Exploring a minibinder's interface with a DUF1828 protein

The starting design is an 80-residue minibinder that lays its first strand across a DUF1828 domain-containing protein from Lactobacillus hominis.

Target: MFNDSLLNILQASWKKWDNPSVSVKAVNPNEYIVFTDQTNDLNEGIYFYLKTNSDGTYSLSDRVLTVNSVNREIGDFNAIKHEAARIAAQYGILLNNQGEFVNEEVGQLNLSSAMYNFERMLYDVMDYAARNVR

Starting design: MSRYGGLPIYIIPDPSGEVEFAVILPEEVNYKNEPELVRRLARENLEKIRRLAKKLGLDPSKVRVEYDEENNILFYYVDR

Computed backbone of the complex, before any changes:
Amino acid sequence: MFNDSLLNILQASWKKWDNPSVSVKAVNPNEYIVFTDQTNDLNEGIYFYLKTNSDGTYSLSDRVLTVNSVNREIGDFNAIKHEAARIAAQYGILLNNQGEFVNEEVGQLNLSSAMYNFERMLYDVMDYAARNVR
Amino acid sequence: MSRYGGLPIYIIPDPSGEVEFAVILPEEVNYKNEPELVRRLARENLEKIRRLAKKLGLDPSKVRVEYDEENNILFYYVDR
């Protein structure tokens, strides 16, 4: 089920940035939840999903968690939608029509930086929301 | 490592509307090496997670904990 080669890649990628260890758990065929060691401004652990694509690339997604968390715990995400999208774009991440932050078709050589950038984006968007929504 | 009292809590809603919570234990804190510490952390985080469940509109008295030894994760579930 879980590929040892993929786990080694993910752990090596994370340690390259001098971060604490990351935990990865398979949640579906070809889909993994990635637990970072960081918390956001709500003191909630930051995590995201990784999918392995049939062409050997990877896709990263928050599964709309950020928008739903802001709407539930802070305020109306639509008030910051454009700035949140701008923040995500600085990291190469798209906020799509479903409210999902995604980075599609990431090559293996770029996976380490893409994962780091995804964590940073999640932190920055939540930080912006906490400061600017109410 | 902090003294294990400030471990992140991950809030994991699923599409069915159920919510899971996770606490990742440090590599050196596992059932083989520190079984009593694992049990203590499970209880301490249970109290924190019951408060989170209440804030999220869930019944705190229905929170259950399971230890995923393979991944060294404490999972908390809210029974319906």
């Amino acid at each position: 089920m879980f590929n040892d080669s993929l786990l080694n890649i993910l752990q090596a990628s994370w340690k390259k940035w001098d971060n604490p260890s990351v935990s990865v758990k398979a949640v579906n065929p070809n889909e993994y939840i990635v637990f970072t060691d960081q918390t956001n401004d709500l003191n909630e652990g930051i995590y995201f999903y990784l999918k392995t694509n049939s062409d050997g690339t990877y896709s990263l997604s928050d599964r709309v968690l950020t928008v739903n968390s802001v709407n539930r715990e802070i305020g109306d995400f639509n008030a910051i939608k454009h700035e949140a999208a701008r923040i995500a774009a600085q990291y190469g991440i798209l906020l799509n029509n479903q409210g999902e932050f995604v980075n599609e078709e990431v090559g293996q050589l770029n996976l380490s930086s893409a994962m780091y950038n995804f964590e940073r984006m999640l932190y920055d968007v939540m930080d912006y929301a906490a400061r600017n929504v109410r | 490592m902090s003294r294990y009292g400030g471990l992140p809590i991950y809030i994991i809603p699923d599409p069915s509307g159920e919510v899971e919570f996770a606490v990742i234990l440090p590599e050196e804190v596992n059932y083989k090496n520190e079984p009593e510490l694992v049990r203590r952390l499970a209880r301490e985080n249970l109290e924190k997670i019951r408060r989170l469940a209440k804030k999220l509109g869930l019944d705190p008295s229905k929170v259950r904990v399971e230890y995923d030894e393979e991944n060294n994760i404490l999972f908390y579930y809210v029974d319906r």

On that strand, binder Tyr10 nestles among target Phe35, Gly45, Ile46 and Tyr47, flanked by backbone hydrogen bonds from binder Ile9 and Ile11. Farther along, binder Pro13 meets Leu65 on a target helix. The binder's other strands cover target Phe35 and reach target Lys25, which forms a salt bridge with binder Asp68.

All structures and changes in binding here come from computation, not experiment. Each variant makes substitutions in the working design, the best binder so far, and is compared with it.

1. What does Ile9→Arg + Leu56→Tyr do? Result: Predicted affinity decreases sharply. Beforehand, loop residue Ile9 hydrogen-bonds backbone to backbone with target Gly45, and helix residue Leu56 grazes target Arg72. The variant cannot be placed reliably on the target, so its contacts are unknown, and neither substitution can be singled out.

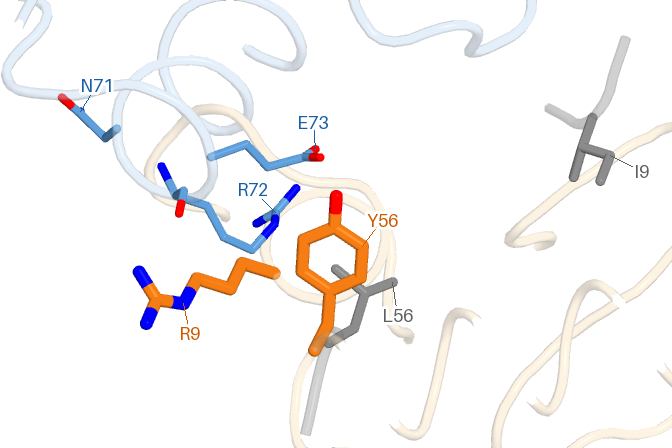
Ile9→Arg + Leu56→Tyr overlaid on the earlier pose near target Asn71, Arg72 and Glu73, with old side chains gray, new ones orange and target residues blue. In every panel, a dashed line is a polar contact in that particular model; some don't hold up in repeat predictions, and the text doesn't count them.

2. How does Ile24→Val, on the second strand, fare? Result: It is predicted to stabilize the complex and joins the working design. Valine is one carbon smaller but still rests against target Ser23 and Phe35, and binder Asn71 now reaches target Lys25. Less bulk may let the two sheets settle together more comfortably.

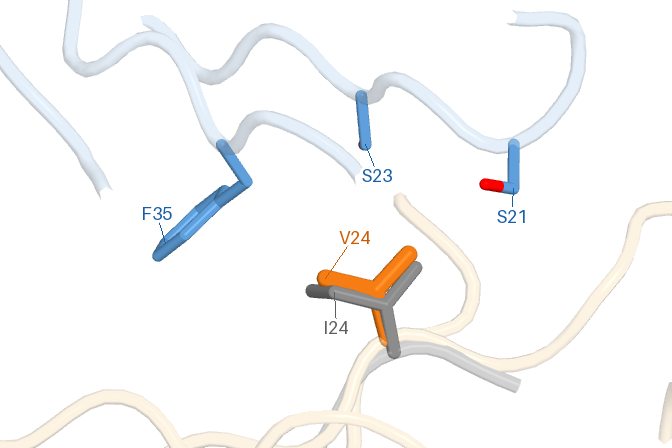
Ile24→Val beside target Ser21, Ser23 and Phe35.

3. What follows from Tyr10→Ala + Glu27→Leu? Result: The pair is predicted to be very harmful, and no dependable binding pose emerges. Alanine removes the ring that fits among target Phe35, Gly45, Ile46 and Tyr47, whereas binder Glu27 sits in a loop without a lasting target contact. The missing ring is the likelier cause, though it is not tested separately here.

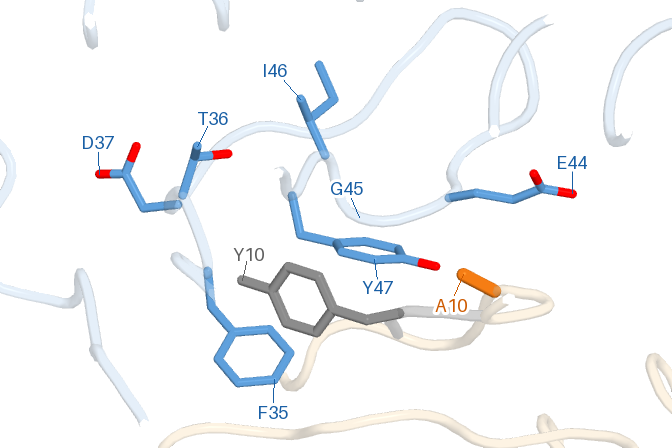
Tyr10→Ala overlaid on the earlier pose, among target Phe35, Gly45, Ile46 and Tyr47.

4. Does Ile73→Met, on the fourth strand, change anything? Result: Predicted affinity stays about level, and the working design keeps isoleucine. Both side chains lean on target Phe35, suggesting that this side of the ring accepts either a branched or a flexible nonpolar partner.

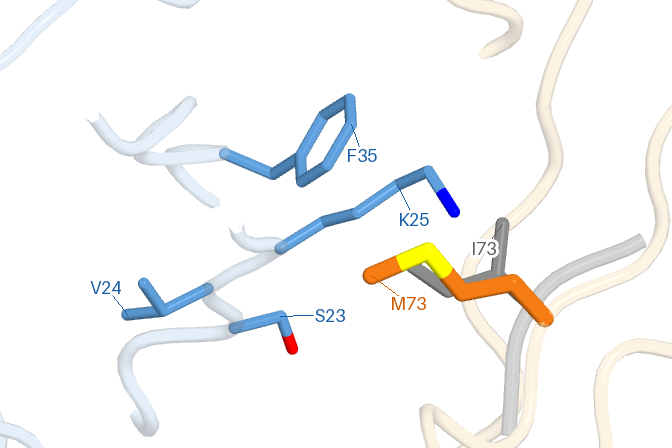
Ile73→Met near target Ser23, Lys25 and Phe35.

5. What about Val24→Leu + Ile73→Thr? Result: This variant is predicted to destabilize the complex greatly. Leucine retains the contacts with target Ser23 and Phe35, but the smaller, more polar threonine leaves that ring and only brushes the serine. Target Lys25 loses binder Asp68 and Asn71 and pairs with binder Glu20 instead. Extra bulk at one site, lost nonpolar cover at the other, or both may shift the sheet.

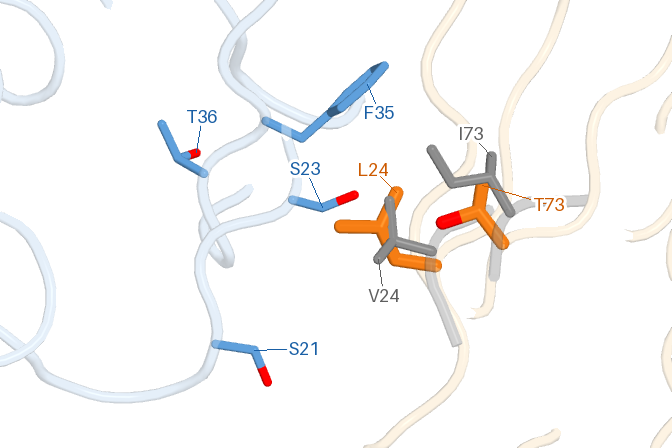
Val24→Leu + Ile73→Thr with target Ser21, Ser23, Phe35 and Thr36.

6. How does the first strand respond to Ile11→Pro? Result: Predicted affinity decreases. Proline preserves the packing against target Glu44 and the backbone hydrogen bond to target Tyr47, while binder Lys55 and Leu56 gain contacts with target Glu73 and Arg72, respectively. These contacts do not explain the loss, but proline's ring may strain the strand.

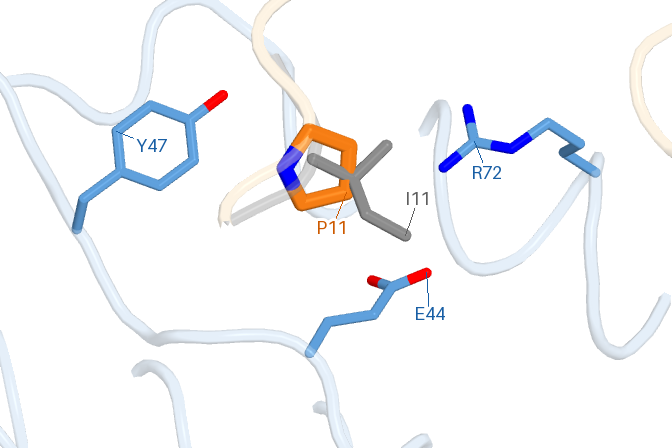
Ile11→Pro with target Glu44, Tyr47 and Arg72.

7. What is the effect of Ile9→Leu, a swap between isomers? Result: It is predicted to be harmful. The backbone hydrogen bond to target Gly45 survives, so the contacts offer no explanation. Isoleucine branches closer to the backbone and may better hold this loop in an extended shape.

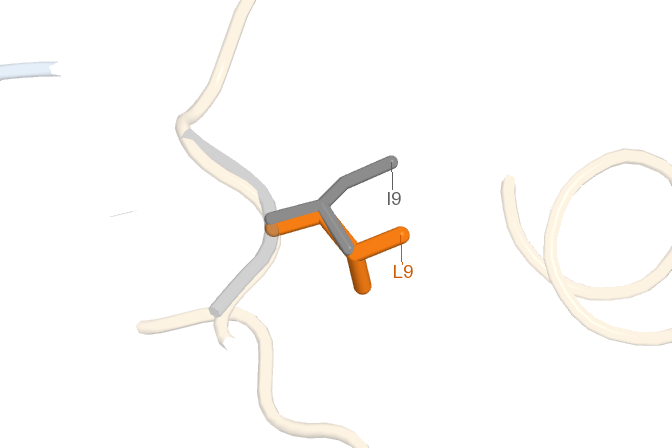
Ile9→Leu, with no target residue close enough to draw.

8. What happens with Ile11→Gly + Asn45→Lys? Result: Predicted affinity falls steeply, and the binder's placement becomes uncertain. Glycine removes the side chain that lies against target Glu44 and probably loosens the backbone that bonds to target Tyr47. Binder Asn45, on the helix, has no consistent target contact, but its substitution could still contribute.

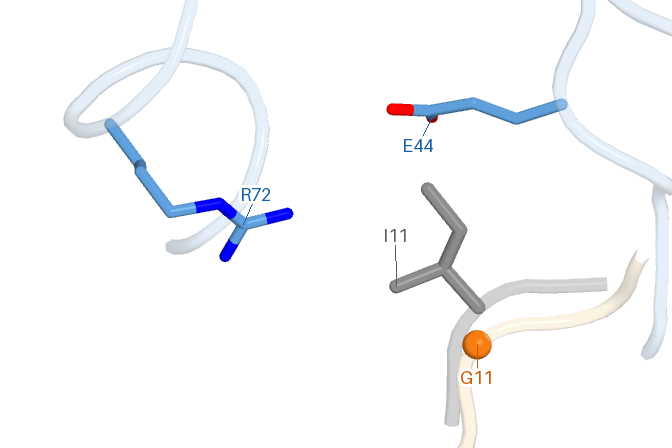
Ile11→Gly near target Glu44 and Arg72.

9. How does Ile9→Met + Leu56→Gln compare? Result: The combination is predicted to be strongly destabilizing. Methionine maintains the backbone bond to target Gly45, while glutamine gives up leucine's faint contact with target Arg72. So small a difference hardly explains the drop. Losing the branched side chain at binder position 9 may matter, as variant 7 suggests.

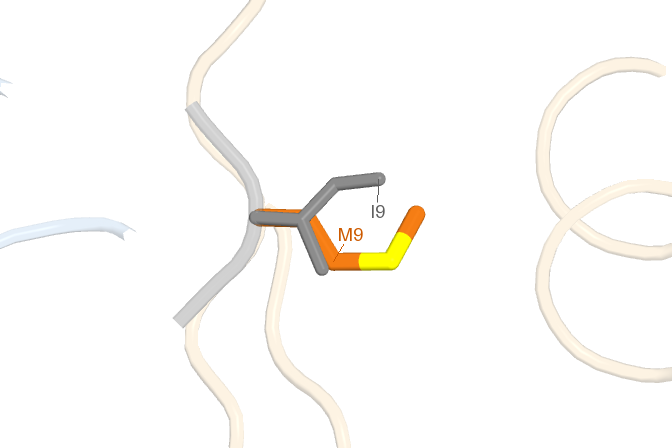
Ile9→Met, with no target residue within drawing range.

10. What comes of Tyr10→Trp + Ile11→Val? Result: Predicted affinity decreases greatly, leaving no trustworthy pose to inspect. Tryptophan may be too large for the tyrosine's niche around target Phe35 and Tyr47, and valine offers less surface to target Glu44 than isoleucine. Both substitutions are chemically conservative, and either could be responsible.

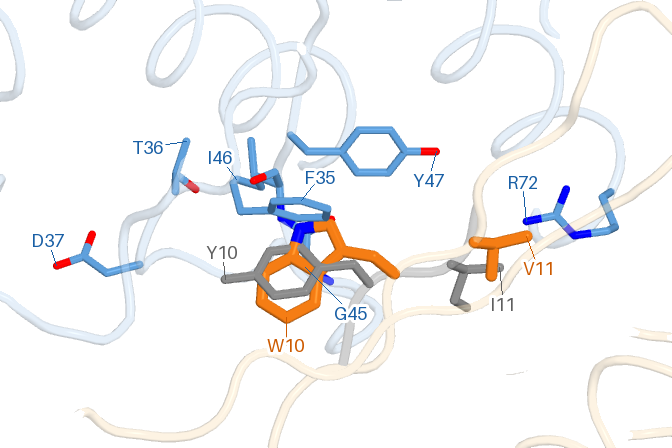
Tyr10→Trp + Ile11→Val with target Phe35, Gly45, Ile46, Tyr47 and Arg72.

11. Where does Ser16→Asp + Val24→Ile lead? Result: The pair is predicted to be harmful. Neither residue at binder loop position 16 holds a target contact. The restored isoleucine still meets target Ser23 and Phe35, and binder Ile12 picks up target Ile33, but binder Asn71 lets go of target Lys25. This fits a reversal of variant 2, although the aspartate may also play a part.

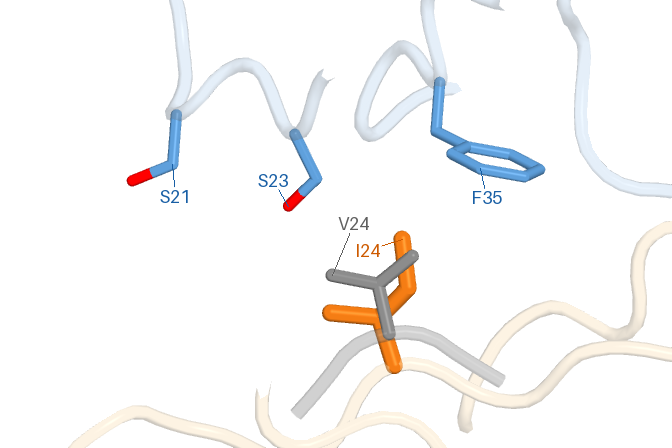
Val24→Ile beside target Ser21, Ser23 and Phe35.

12. What does Tyr10→Met do alone? Result: It is predicted to destabilize the complex severely, and no reliable pose is found. Methionine is nonpolar, but it has neither the flat ring that fits against target Phe35 and Tyr47 nor a hydroxyl for the hydrogen bond to the backbone of target Thr36. Hydrophobicity alone appears insufficient here.

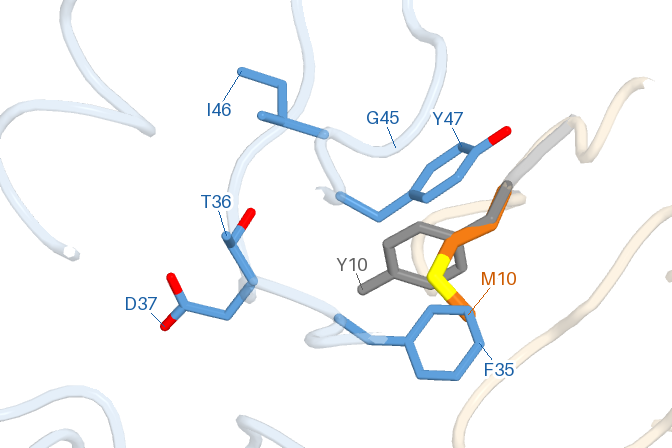
Tyr10→Met overlaid on the earlier pose, near target Phe35, Thr36, Gly45 and Tyr47.

13. And Pro13→Phe, farther along the first strand? Result: Predicted affinity increases, making this the working design. Proline touches only target Leu65, whereas phenylalanine also reaches target Arg72, and binder Ile12 recovers its starting contact with target Ile33. The ring plausibly suits this helix because leucine and the long stem of arginine both offer nonpolar surface.

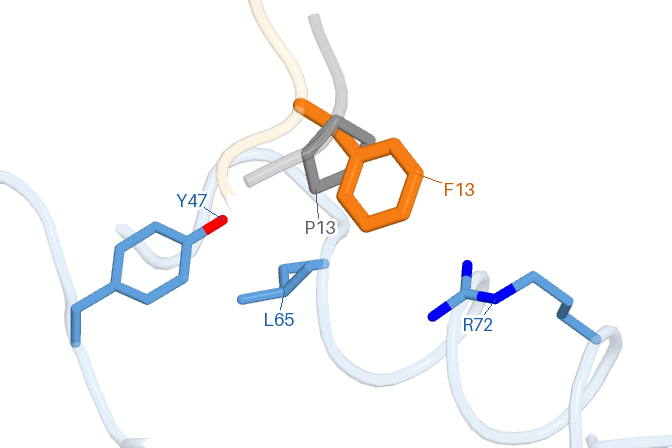
Pro13→Phe with target Tyr47, Leu65 and Arg72.

14. How does Ile12→Leu + Phe13→Tyr turn out? Result: The pair is predicted to be helpful, and both substitutions are carried forward. Binder position 12 trades target Ile33 and Phe35 for target Tyr47. The new tyrosine keeps target Leu65 and Arg72, adds target Asn68 and Ser69, and hydrogen-bonds to target Glu73, while its backbone bonds to target Tyr47. Binder Leu56 also engages target Arg72 and Glu73, and binder Ile73 reaches target Lys25. A hydroxyl-tipped ring seems well matched to this partly polar helix, though the gain belongs to the pair.

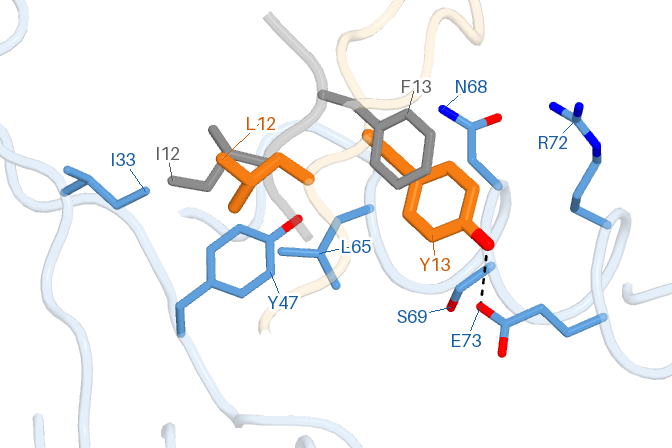
Ile12→Leu + Phe13→Tyr with target Ile33, Tyr47, Leu65, Asn68, Ser69, Arg72 and Glu73.

15. What does Gly17→Lys + Phe75→Ser bring? Result: Predicted affinity goes down. Lysine forfeits glycine's backbone hydrogen bond to target Arg72, and serine loses phenylalanine's packing against target Lys25. Binder Tyr13 also loses its contacts with target Tyr47, Asn68 and Ser69. A new salt bridge from binder Glu20 to target Lys25 apparently cannot compensate, and either substitution may be at fault.

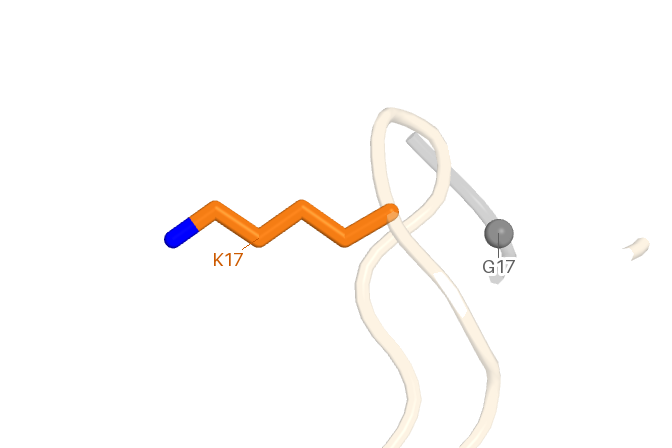
Gly17→Lys, with the old binder overlaid on the new pose and no target residue near enough to draw.

16. What happens when the loop takes Pro8→Gln? Result: This is predicted to destabilize the complex. Glutamine keeps proline's contact with target Thr39, adds target Asp37 and hydrogen-bonds to the backbone of target Gln38. The extra contacts leave the loss unexplained; perhaps proline's rigidity is worth more.

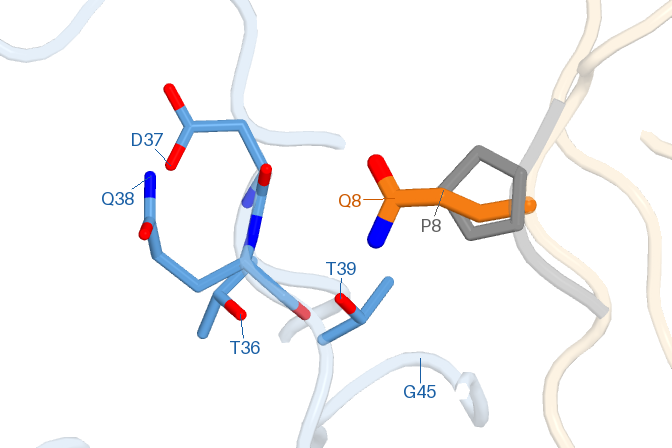
Pro8→Gln beside target Asp37, Gln38 and Thr39.

17. How does Tyr10→Arg + Asp14→Leu fare? Result: Predicted affinity drops heavily, with no credible pose. Arginine puts a charge where tyrosine fits against target Phe35, Ile46 and Tyr47, and leucine might disturb the backbone hydrogen bond between binder Asp14 and target Asn68. Variant 12 suggests that losing the tyrosine could be enough.

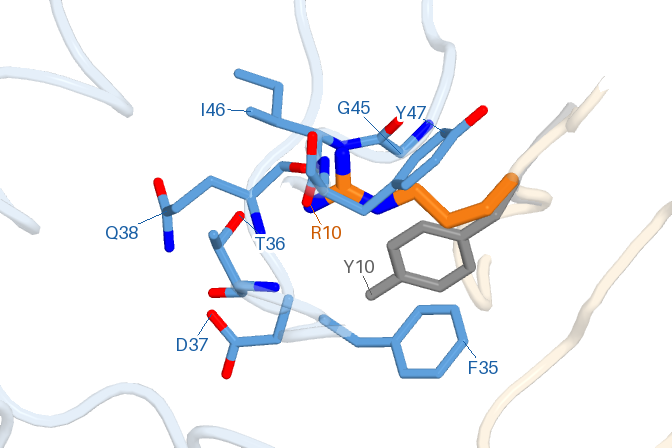
Tyr10→Arg overlaid on the earlier pose, near target Phe35, Gly45, Ile46 and Tyr47.

18. What is the effect of Ile11→Lys? Result: It is predicted to be very harmful. Lysine retains isoleucine's contacts and forms salt bridges with target Glu44 and Glu73. However, binder Tyr13 loses its backbone bond to target Tyr47, and binder Ala22 and Ile73 part from target Phe35 and Lys25, respectively. The new charge pairs may not repay the cost of stripping water from lysine and disturbing the wider fit.

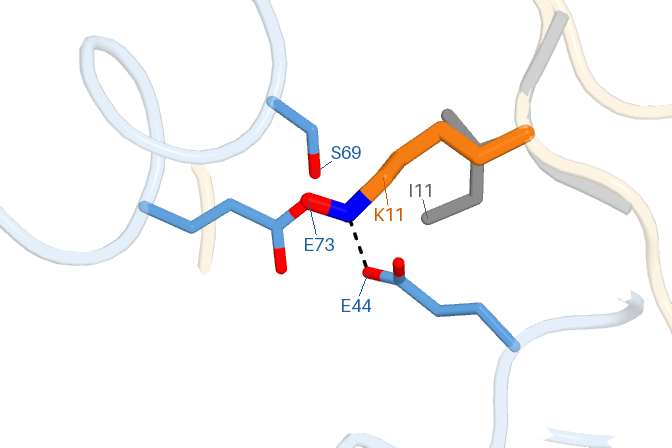
Ile11→Lys with target Glu44, Ser69 and Glu73.

19. What does Val24→Ala do? Result: It is predicted to be harmless but brings no clear gain, so valine stays. Alanine gives up valine's packing against target Phe35 and only skims target Ser23. That packing seems dispensable, perhaps because other binder residues also cover the ring.

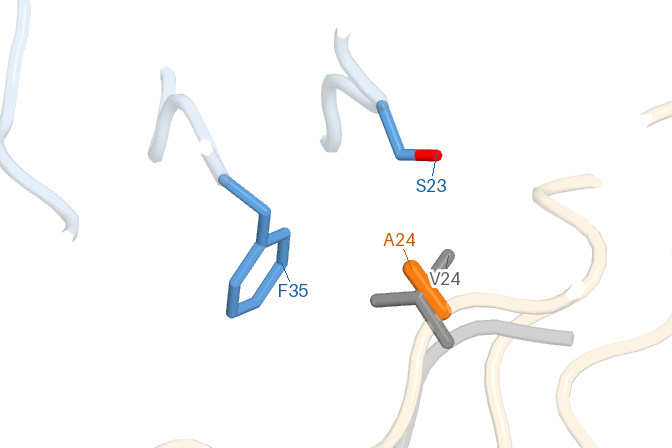
Val24→Ala beside target Ser23 and Phe35.

The best design overall is variant 14, which carries Ile12→Leu + Pro13→Tyr + Ile24→Val relative to the start. Its predicted affinity is far higher than the starting design's, and its interface is modelled with confidence.

Final design: MSRYGGLPIYILYDPSGEVEFAVVLPEEVNYKNEPELVRRLARENLEKIRRLAKKLGLDPSKVRVEYDEENNILFYYVDR

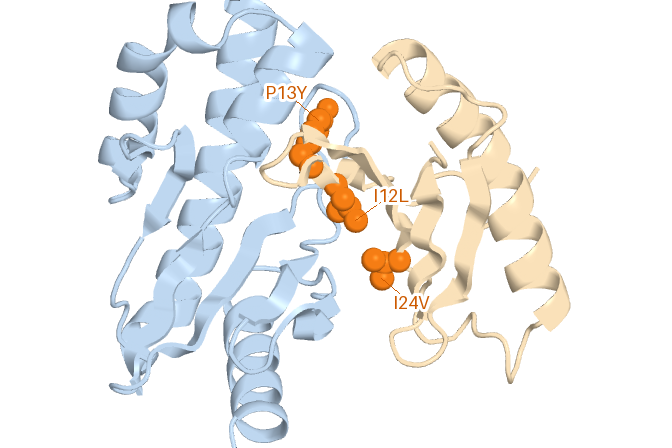
The whole final complex, with the target pale blue, the binder pale orange and side chains that differ from the start as orange spheres.

The predictions favor a binder whose residues 8 to 14 carry the interface, with a tyrosine at each of two sites. Binder Tyr10 fills the niche formed by target Phe35, Gly45, Ile46 and Tyr47, and every variant replacing it fares far worse. Binder position 13 favors an aromatic ring against target Leu65 and Arg72, with the best outcome from a tyrosine that reaches target Glu73, accompanied by binder Leu12. Around these anchors, binder Pro8, Ile9 and Ile11 are preferred, possibly because they shape the backbone for its hydrogen bonds.

On the remaining strands, the predictions favor a small side chain, valine or alanine, at binder position 24 and a nonpolar one, isoleucine or methionine, at 73. Binder Gly17 and Phe75 are worth keeping, though they are only tested together, and the best design retains the salt bridge from binder Asp68 to target Lys25. The things to avoid are extra bulk at binder position 24, proline or lysine at 11, and the assumption that an added salt bridge or hydrogen bond must raise predicted affinity.